The target is a histidine kinase from Methanosarcinales, and the binder is a 73-residue minibinder.

Target sequence: MGGSMDVVERVSDVSCGDLEVVFVWKSEYGWPIEFVSDNVAMFGYDADDFMFKGLNYEDIIHPADLERVRKALSVYSESPDGIFVQEYRIFTSDGDVRWVREKMCIIYDEHGVMERLECSIIDISDEKKISDFMFIQGEMGVDLNWPGNLEDSMDALLKLTIQLDAINAGALYMLDDVTGGLVLVRYKGLSDGFLSCISYFDHNSIQLNFAEKGFPIYKHYSEIYPFISGTYLGDEGLQGTAIIPIHHEGRFMGMLFAASSSECIIPENDRDSLDVIKSLAGLMIDNVNMSAKVGGICFDLT

Starting binder sequence: SRAERIFRRAFEVYAEFTYGFRILISNSTSLEKARKIAELMDELFRFYIENVAELLGIDAEELRRRVLEEMAK

Computed backbone of the complex, before any changes:
């Protein structure tokens, strides 16, 4: 990979235009900033503040998030693969709090040694305010009583998923008609720390919007973790992952997450099996929804 | 009628379970896993039938028997 111009071009290739702020750090003692784009002014700072006046990026990170942000980066740096993403709060120069989404990658020299960190920063404060409002409203009005044997069915579906040769972890979600979000119903093979990042996806979340209209995604965790955990959780040991939307007769019903700690990519035969499980999940969820809507019907089989 | 459509759907769902079972078993690499898959698939179909039977107001075992007999034709 080339010099500073090549670094800027690669980060720009992943950016979403003029709303992304670009930072580049050099991998040496003190992690000096090599580049800051001028649009950092959207947060009230001058690029020169970082480049020449000793303002460290960590100085603007909200104290409550700082240790989590440091740990996630440390874990990623020990086993880096793909693009690193995390969400946290920063202060503007006026002291306001903004949520940001950071996308970062490690650049290596010709000897395979870390040379620099490149990242883009996007203000997601509006997204977070909408998400928080809808989560609170959903909590106050969500009916979580699942009719029939749905929980038992979801448990069996997850157990089927774990029986696949490559799969050792998974999570199964249902669409909540009241909130419009995805609710975690069953899980296996995942730590409490990982679960805290994936317990609910609101109706405005990127995860739900993608799952609602997309096809199954099979990617290595390091390439797709923003759509799973939001932040990179390398200690979980996940490698091949699957994000599988569940539909029945064109209606979005839920989502299946499946992961391997042994396969870098989920093999094709396991994908065929996951397609079966996806279809069965749609049938089971639809079956329960039909019971809730119709109520009891007398049926004469004569 | 709505009840007849629900029964027809249960029959079609059984066919999907049978097809799915064959795929899952053919992809299994061990007899122990295949046996567990068979147990879970039977359990899932039983749950499906129980919900349909409750919806129709009839006995779940009788409904299951009717569906299996229809498939044997």
């Amino acid at each position: 990979m080339g010099g500073s111009m090549d670094v800027v071009e690669r980060v720009s290739d992943v950016s979403c235009g003029d709303l992304e702020v670009v930072f580049v750090w050099k991998s040496e003692y003190g992690w000096p900033i090599e580049f800051v784009s001028d649009n950092v002014a959207m947060f009230g700072y001058d690029a020169d503040d970082f480049m020449f006046k000793g303002l460290n990026y960590e100085d603007i990170i909200h104290p409550a998030d700082l240790e989590r942000v440091r740990k996630a980066l440390s874990v990623y740096s020990e086993s880096p693969d793909g693009i690193f993403v995390q969400e946290y709060r920063i202060f503007t120069s006026d002291g306001d709090v903004r949520w940001v989404r950071e996308k970062m990658c490690i650049i290596y020299d010709e000897h395979g040694v870390m040379e620099r960190l490149e990242c883009s920063i996007i203000d997601i404060s509006d997204e977070k305010k909408i998400s928080d409002f809808m989560f609170i409203q959903g909590e106050m009005g969500v009916d979580l009583n699942w009719p029939g044997n749905l929980e038992d069915s979801m448990d069996a579906l997850l157990k089927l998923t774990i029986q696949l040769d490559a799969i050792n972890a998974g999570a199964l979600y249902m669409l909540d008609d009241v909130t419009g979000g995805l609710v975690l119903v069953r899980y296996k093979g995942l730590s409490d720390g990982f679960l805290s990042c994936i317990s609910y996806f609101d109706h405005n979340s990127i995860q739900l919007n993608f799952a609602e209209k997309g096809f199954p995604i099979y990617k290595h965790y390091s390439e797709i973790y923003p759509f799973i955990s939001g932040t990179y959780l390398g200690d979980e040991g996940l490698q091949g992952t699957a994000i599988i939307p569940i539909h029945h007769e064109g209606r979005f019903m839920g989502m299946l997450f499946a992961a391997s700690s042994s396969e870098c990519i989920i093999p094709e035969n396991d994908r065929d099996s996951l397609d079966v499980i996806k279809s069965l999940a749609g049938l089971m969820i639809d079956n329960v929804n039909m019971s809730a809507k119709v109520g009891g019907i007398c049926f004469d089989l004569t | 009628s709505r009840a007849e459509r629900i029964f027809r759907r249960a029959f079609e769902v059984y066919a999907e379970f049978t097809y799915g079972f064959r795929i899952l078993i053919s992809n299994s690499t061990s007899l122990e896993k295949a046996r567990k898959i068979a147990e879970l698939m039977d359990e899932l179909f039983r749950f499906y039938i129980e919900n349909v039977a409750e919806l129709l107001g009839i006995d779940a075992e009788e409904l299951r028997r009717r569906v299996l007999e229809e498939m044997a034709k």

Every structure and every binding result described here was computed by a model; none was measured in a laboratory.

The first candidate carried the swap A3K, made on the starting design, which served as the first template (the best design so far). It was predicted to leave binding about unchanged. A3 sat near the beginning of the binder's helix 1, where its small side chain touched the target's F299. K3 made no lasting contact with the target, and nearby I6 lost its packing on the target's M290. Lysine's charge gains little beside a greasy phenylalanine, but the small alanine had probably contributed little either. The template stayed as it was.

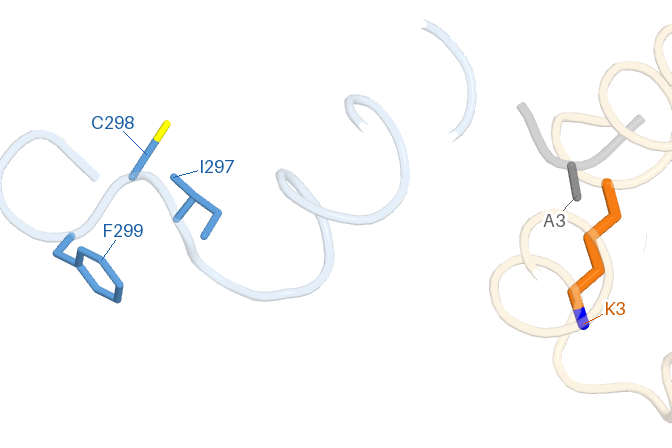
A3K near the target's I297, C298 and F299, with the old side chain in gray, the new one in orange and the target's residues in blue. Dashes in these pictures mark polar contacts in a single prediction; the text follows the consensus of the predictions, so the two can differ.

The next candidate combined I23V/L24W/Y48F, and was expected to reduce affinity sharply. In the template, I23 and L24, near the end of helix 1, packed on the target's V276, and L24 also touched the target's S273. Y48, in helix 2, packed on the target's M284 and N287, and its backbone hydrogen-bonded to N287. The model gave no reliable placement for the new side chains, so their contacts cannot be compared. Tryptophan is much bulkier than leucine and may have been hard to fit, but the three swaps came together and none can be singled out. All three were dropped.

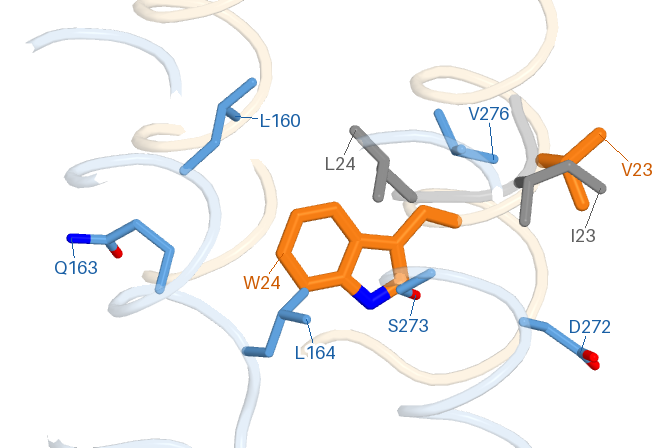
I23V and L24W, laid onto the earlier design's pose, near the target's L160, Q163, L164, D272, S273 and V276.

L44I came next, and this candidate was predicted to diminish binding. L44 lies in the middle of helix 2, where it packed on the target's S153, A156, L157, L160 and M284. I44 kept A156, L157 and M284 but lost S153 and L160. The two side chains are equally greasy and equal in size, so the likely difference is shape: isoleucine branches closer to the backbone and seems to fill this pocket less completely. The binder's N51 also exchanged its hydrogen bond with the target's N149 for others with N287 and S291, which did not make up the difference. L44 was kept.

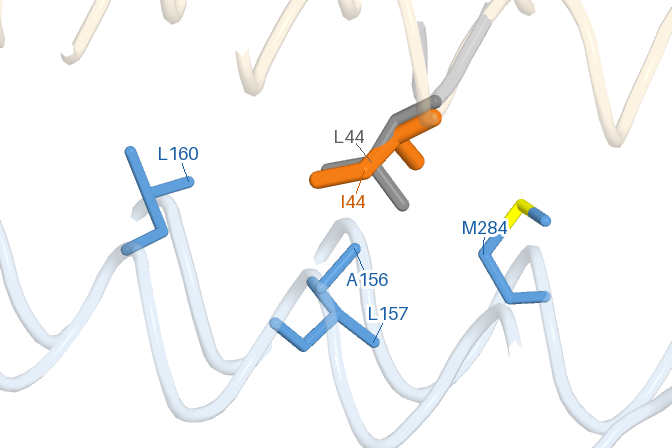
L44I near the target's A156, L157, L160 and M284, with the old binder laid onto the new pose.

With S28N, the swap moved to the loop joining helices 1 and 2. This candidate was expected to enhance affinity, and N28 entered the template. The contacts at the site do not explain why: S28 had only grazed the target's D165, and N28 held no lasting contact at all. The whole binder shifted, however. Y14 now packed on the target's F133 and Q137, and F17 reached M284, while I6 and E16 lost contacts and T29 lost its hydrogen bond to D165. The new packing by the two aromatic residues may account for the gain.

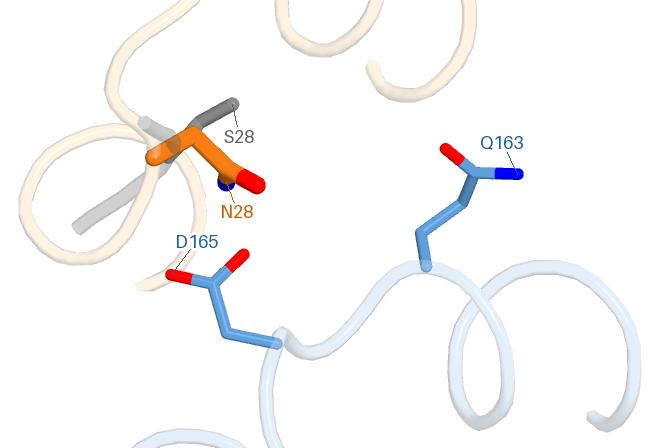
S28N near the target's Q163 and D165, with the old binder laid onto the new pose.

The following candidate brought together L40F/M41F/E50G, all in helix 2. A severe loss of binding was predicted. L40 had packed on the target's A156, K159 and L160, M41 on L160, and E50 on W146. None of the replacements was placed reliably. Two bulky phenylalanines side by side may have been too much for this greasy surface, while glycine has no side chain with which to cover W146. Which swap did the harm cannot be told, and the template kept L40, M41 and E50.

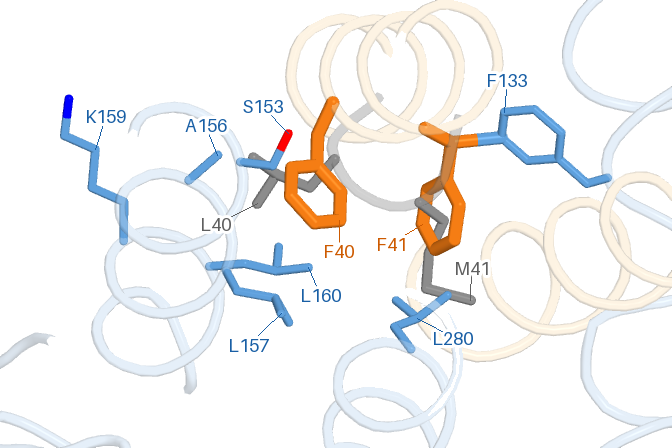
L40F and M41F near the target's F133, S153, A156, L157, K159, L160 and L280.

Y14F/Y48H/R64T touched all three helices, and this candidate too was expected to reduce affinity greatly. Y14 had packed on the target's F133 and Q137; F14 had no lasting contact. Y48 had packed on M284 and N287, with a backbone hydrogen bond to N287; H48 packed on L283 and M284, and its side chain hydrogen-bonded to the backbone of M284. R64 had hydrogen-bonded to Q137, side chain and backbone alike, and the shorter T64 reached nothing. The pose shifted as well, and F17 and L44 both lost M284. Losing the polar groups of Y14 and R64 near Q137 is a plausible cause, but the swaps were not separated. None was carried forward.

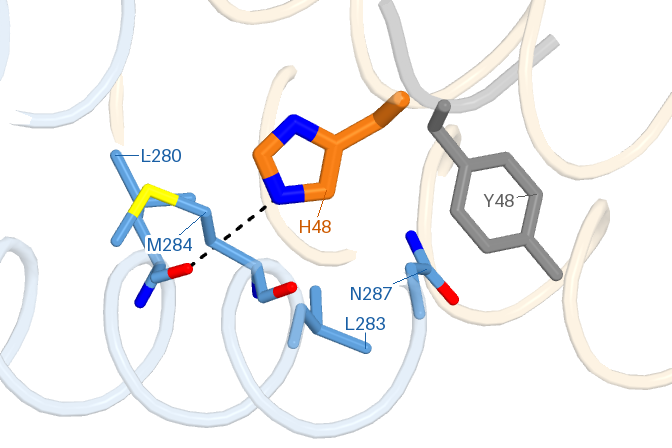
Y48H near the target's L280, L283, M284 and N287.

Position 44 was then tried again, with L44A. This candidate was predicted to weaken binding drastically. L44 was packing on the target's S153, A156, L157 and M284, and A44 had no reliable placement. Alanine is greasy but much smaller, so it probably left a gap where leucine had filled the space. L44 stayed.

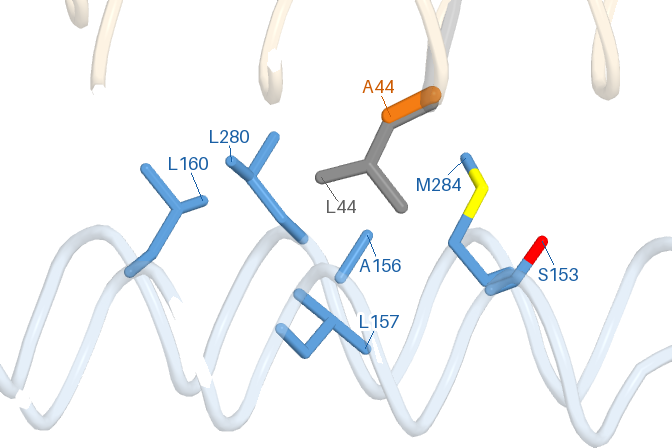
L44A, laid onto the earlier design's pose, near the target's S153, A156, L157, L160, L280 and M284.

M71L, close to the end of helix 3, gave a candidate that was expected to bind less well. Neither M71 nor L71 made lasting contact with the target, so nothing at the site explains the result. Elsewhere, E61 lost its packing on the target's V142 and R64 lost its hydrogen bond to the backbone of Q137, while F47 gained M284. The template kept M71.

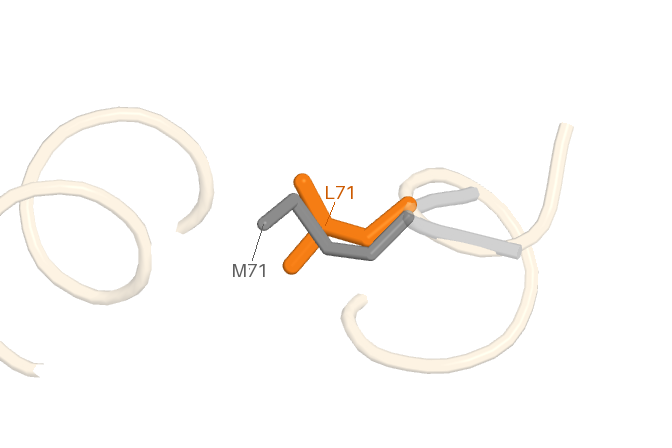
M71L in helix 3, with the old binder laid onto the new pose and no target residue close enough to be drawn.

For A38I, in helix 2, a drop in affinity was predicted. A38 had only brushed the target's I136, and the larger I38 made no lasting contact. The pose shifted: F17 lost the target's M284, and F47 exchanged N149 and L150 for D152. R9 gained a salt bridge with E249, without rescuing the candidate. The extra bulk may have pushed the helix out of place. A38 was retained.

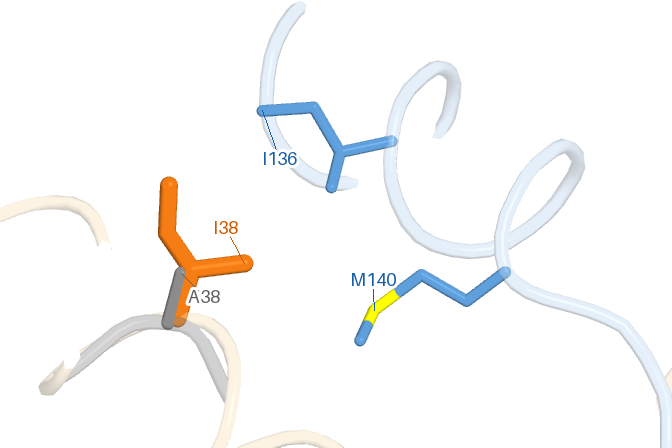
A38I near the target's I136 and M140.

E50K reversed the charge at a helix 2 position, and this candidate was predicted to boost binding. E50 had packed on the target's W146. K50 kept that packing and added side-chain hydrogen bonds to the backbone of P147 and G148. A long, positively charged side chain probably suits this polar stretch of backbone better than a negative one. K50 joined the template, although N27 lost its packing on N269.

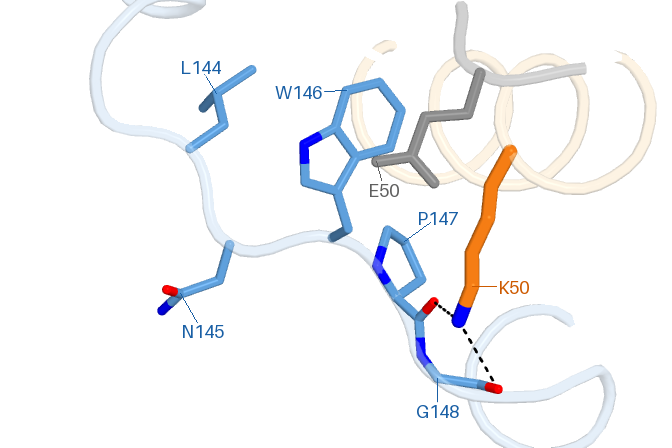
E50K near the target's L144, N145, W146, P147 and G148.

F21Y, in helix 1, followed on its own. This candidate was expected to bind about as well as the template. F21 had packed on the target's K129 and F133; Y21 kept F133 and hydrogen-bonded to the backbone of K129. That gain may have been offset by M41 losing its packing on L160. F21 remained.

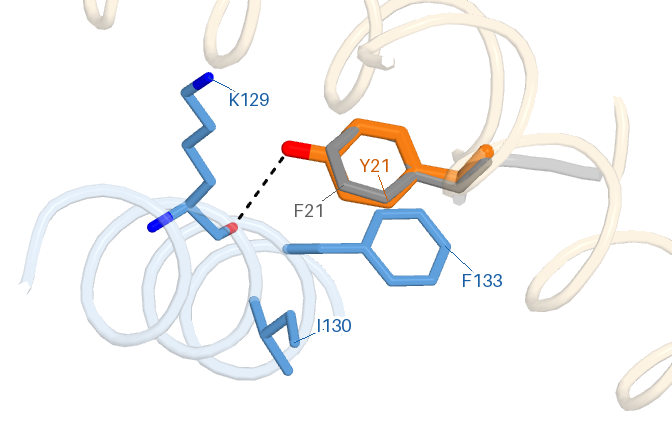
F21Y near the target's K129, I130 and F133.

I23P/L31F/A60E made the next candidate, and its predicted affinity fell steeply. I23 had packed on the target's D272 and V276, L31 on W99 and K129, and A60 on W146. No replacement was placed reliably. Proline commonly disrupts helices, which makes I23P a natural suspect, but the swaps were not tested apart. All were discarded.

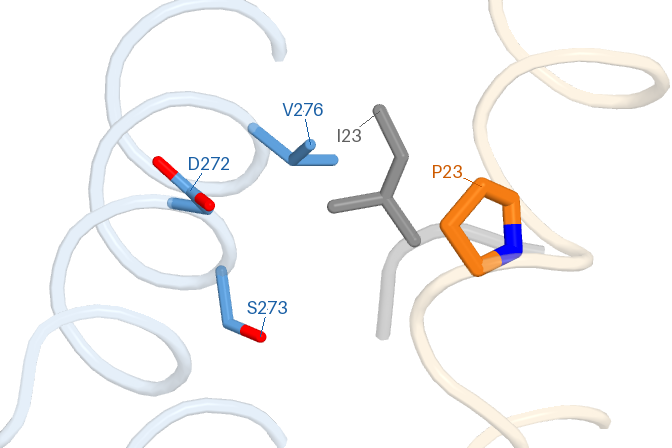
I23P, laid onto the earlier design's pose, near the target's D272, S273 and V276.

F21Y returned in the candidate F21Y/N28T/T29S, which was expected to improve affinity. Y21 now packed on the target's I130, S131 and F133 and hydrogen-bonded to the backbone of I130. T28 only grazed D165, and S29 lost the backbone hydrogen bond that T29 had made to K129. Y14 gained a hydrogen bond to Q137, and N27 regained N269. Since F21Y alone had changed little, the gain probably depended on the loop swaps, alone or together with Y21. All three entered the template.

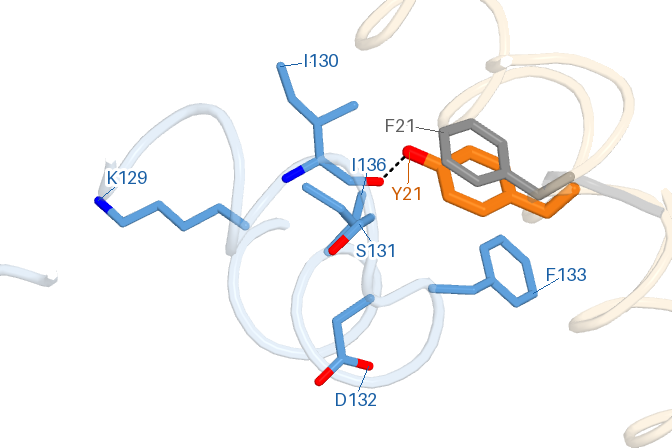
F21Y near the target's K129, I130, S131, D132, F133 and I136.

F47K, in helix 2, was predicted to diminish binding. F47 had packed on the target's P147, N149, L150, S153 and V288, whereas K47 only skimmed D152, S153, M284 and N287. A charged, flexible chain is likely a poor substitute for a broad aromatic ring on this largely greasy patch. F47 stayed.

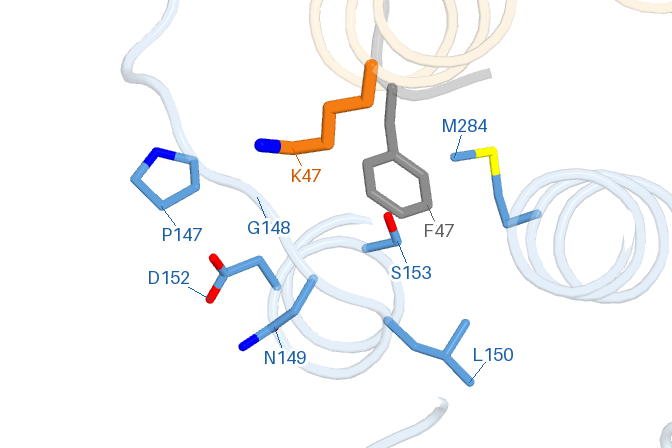
F47K near the target's P147, G148, N149, L150, D152, S153 and M284.

The best design overall was therefore the F21Y/N28T/T29S candidate, which also carried E50K. It differed from the start by F21Y/S28T/T29S/E50K and was predicted to bind far better.

Final binder sequence: SRAERIFRRAFEVYAEFTYGYRILISNTSSLEKARKIAELMDELFRFYIKNVAELLGIDAEELRRRVLEEMAK

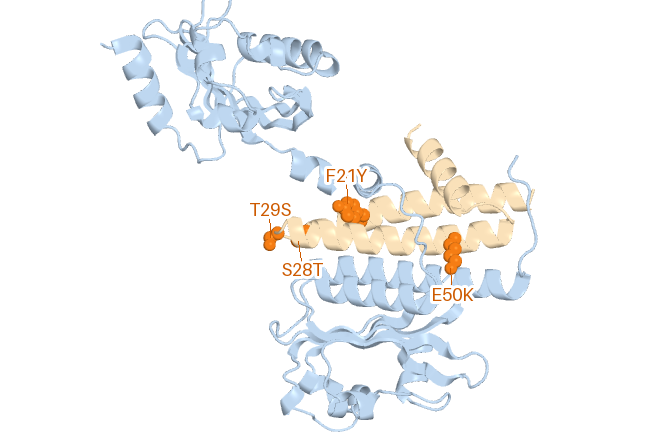
The whole final complex, with the target in pale blue, the binder in pale orange and the side chains that differ from the start as orange spheres.

The predictions favor a binder whose helix 2 presents a greasy face to this target. L44 is its clearest anchor, among the target's S153, A156, L157 and M284: both the reshaped isoleucine and the smaller alanine were predicted to cost affinity. Position 47 favors a large aromatic side chain over lysine. Position 50, beside W146, P147 and G148, favors a long, positive one. Position 21 accepts phenylalanine or tyrosine, with tyrosine in the best design only alongside the loop swaps. Loop positions 28 and 29 favor small polar residues, though their direct contacts do not show why. Added bulk at A38 and the change from M71 to leucine are best avoided, and position 3 seems to matter little. Changes at 14, 23, 24, 31, 40, 41, 48, 60 and 64 were tried only in groups that fared badly, so keeping the original residues there is the cautious choice, not a proven need.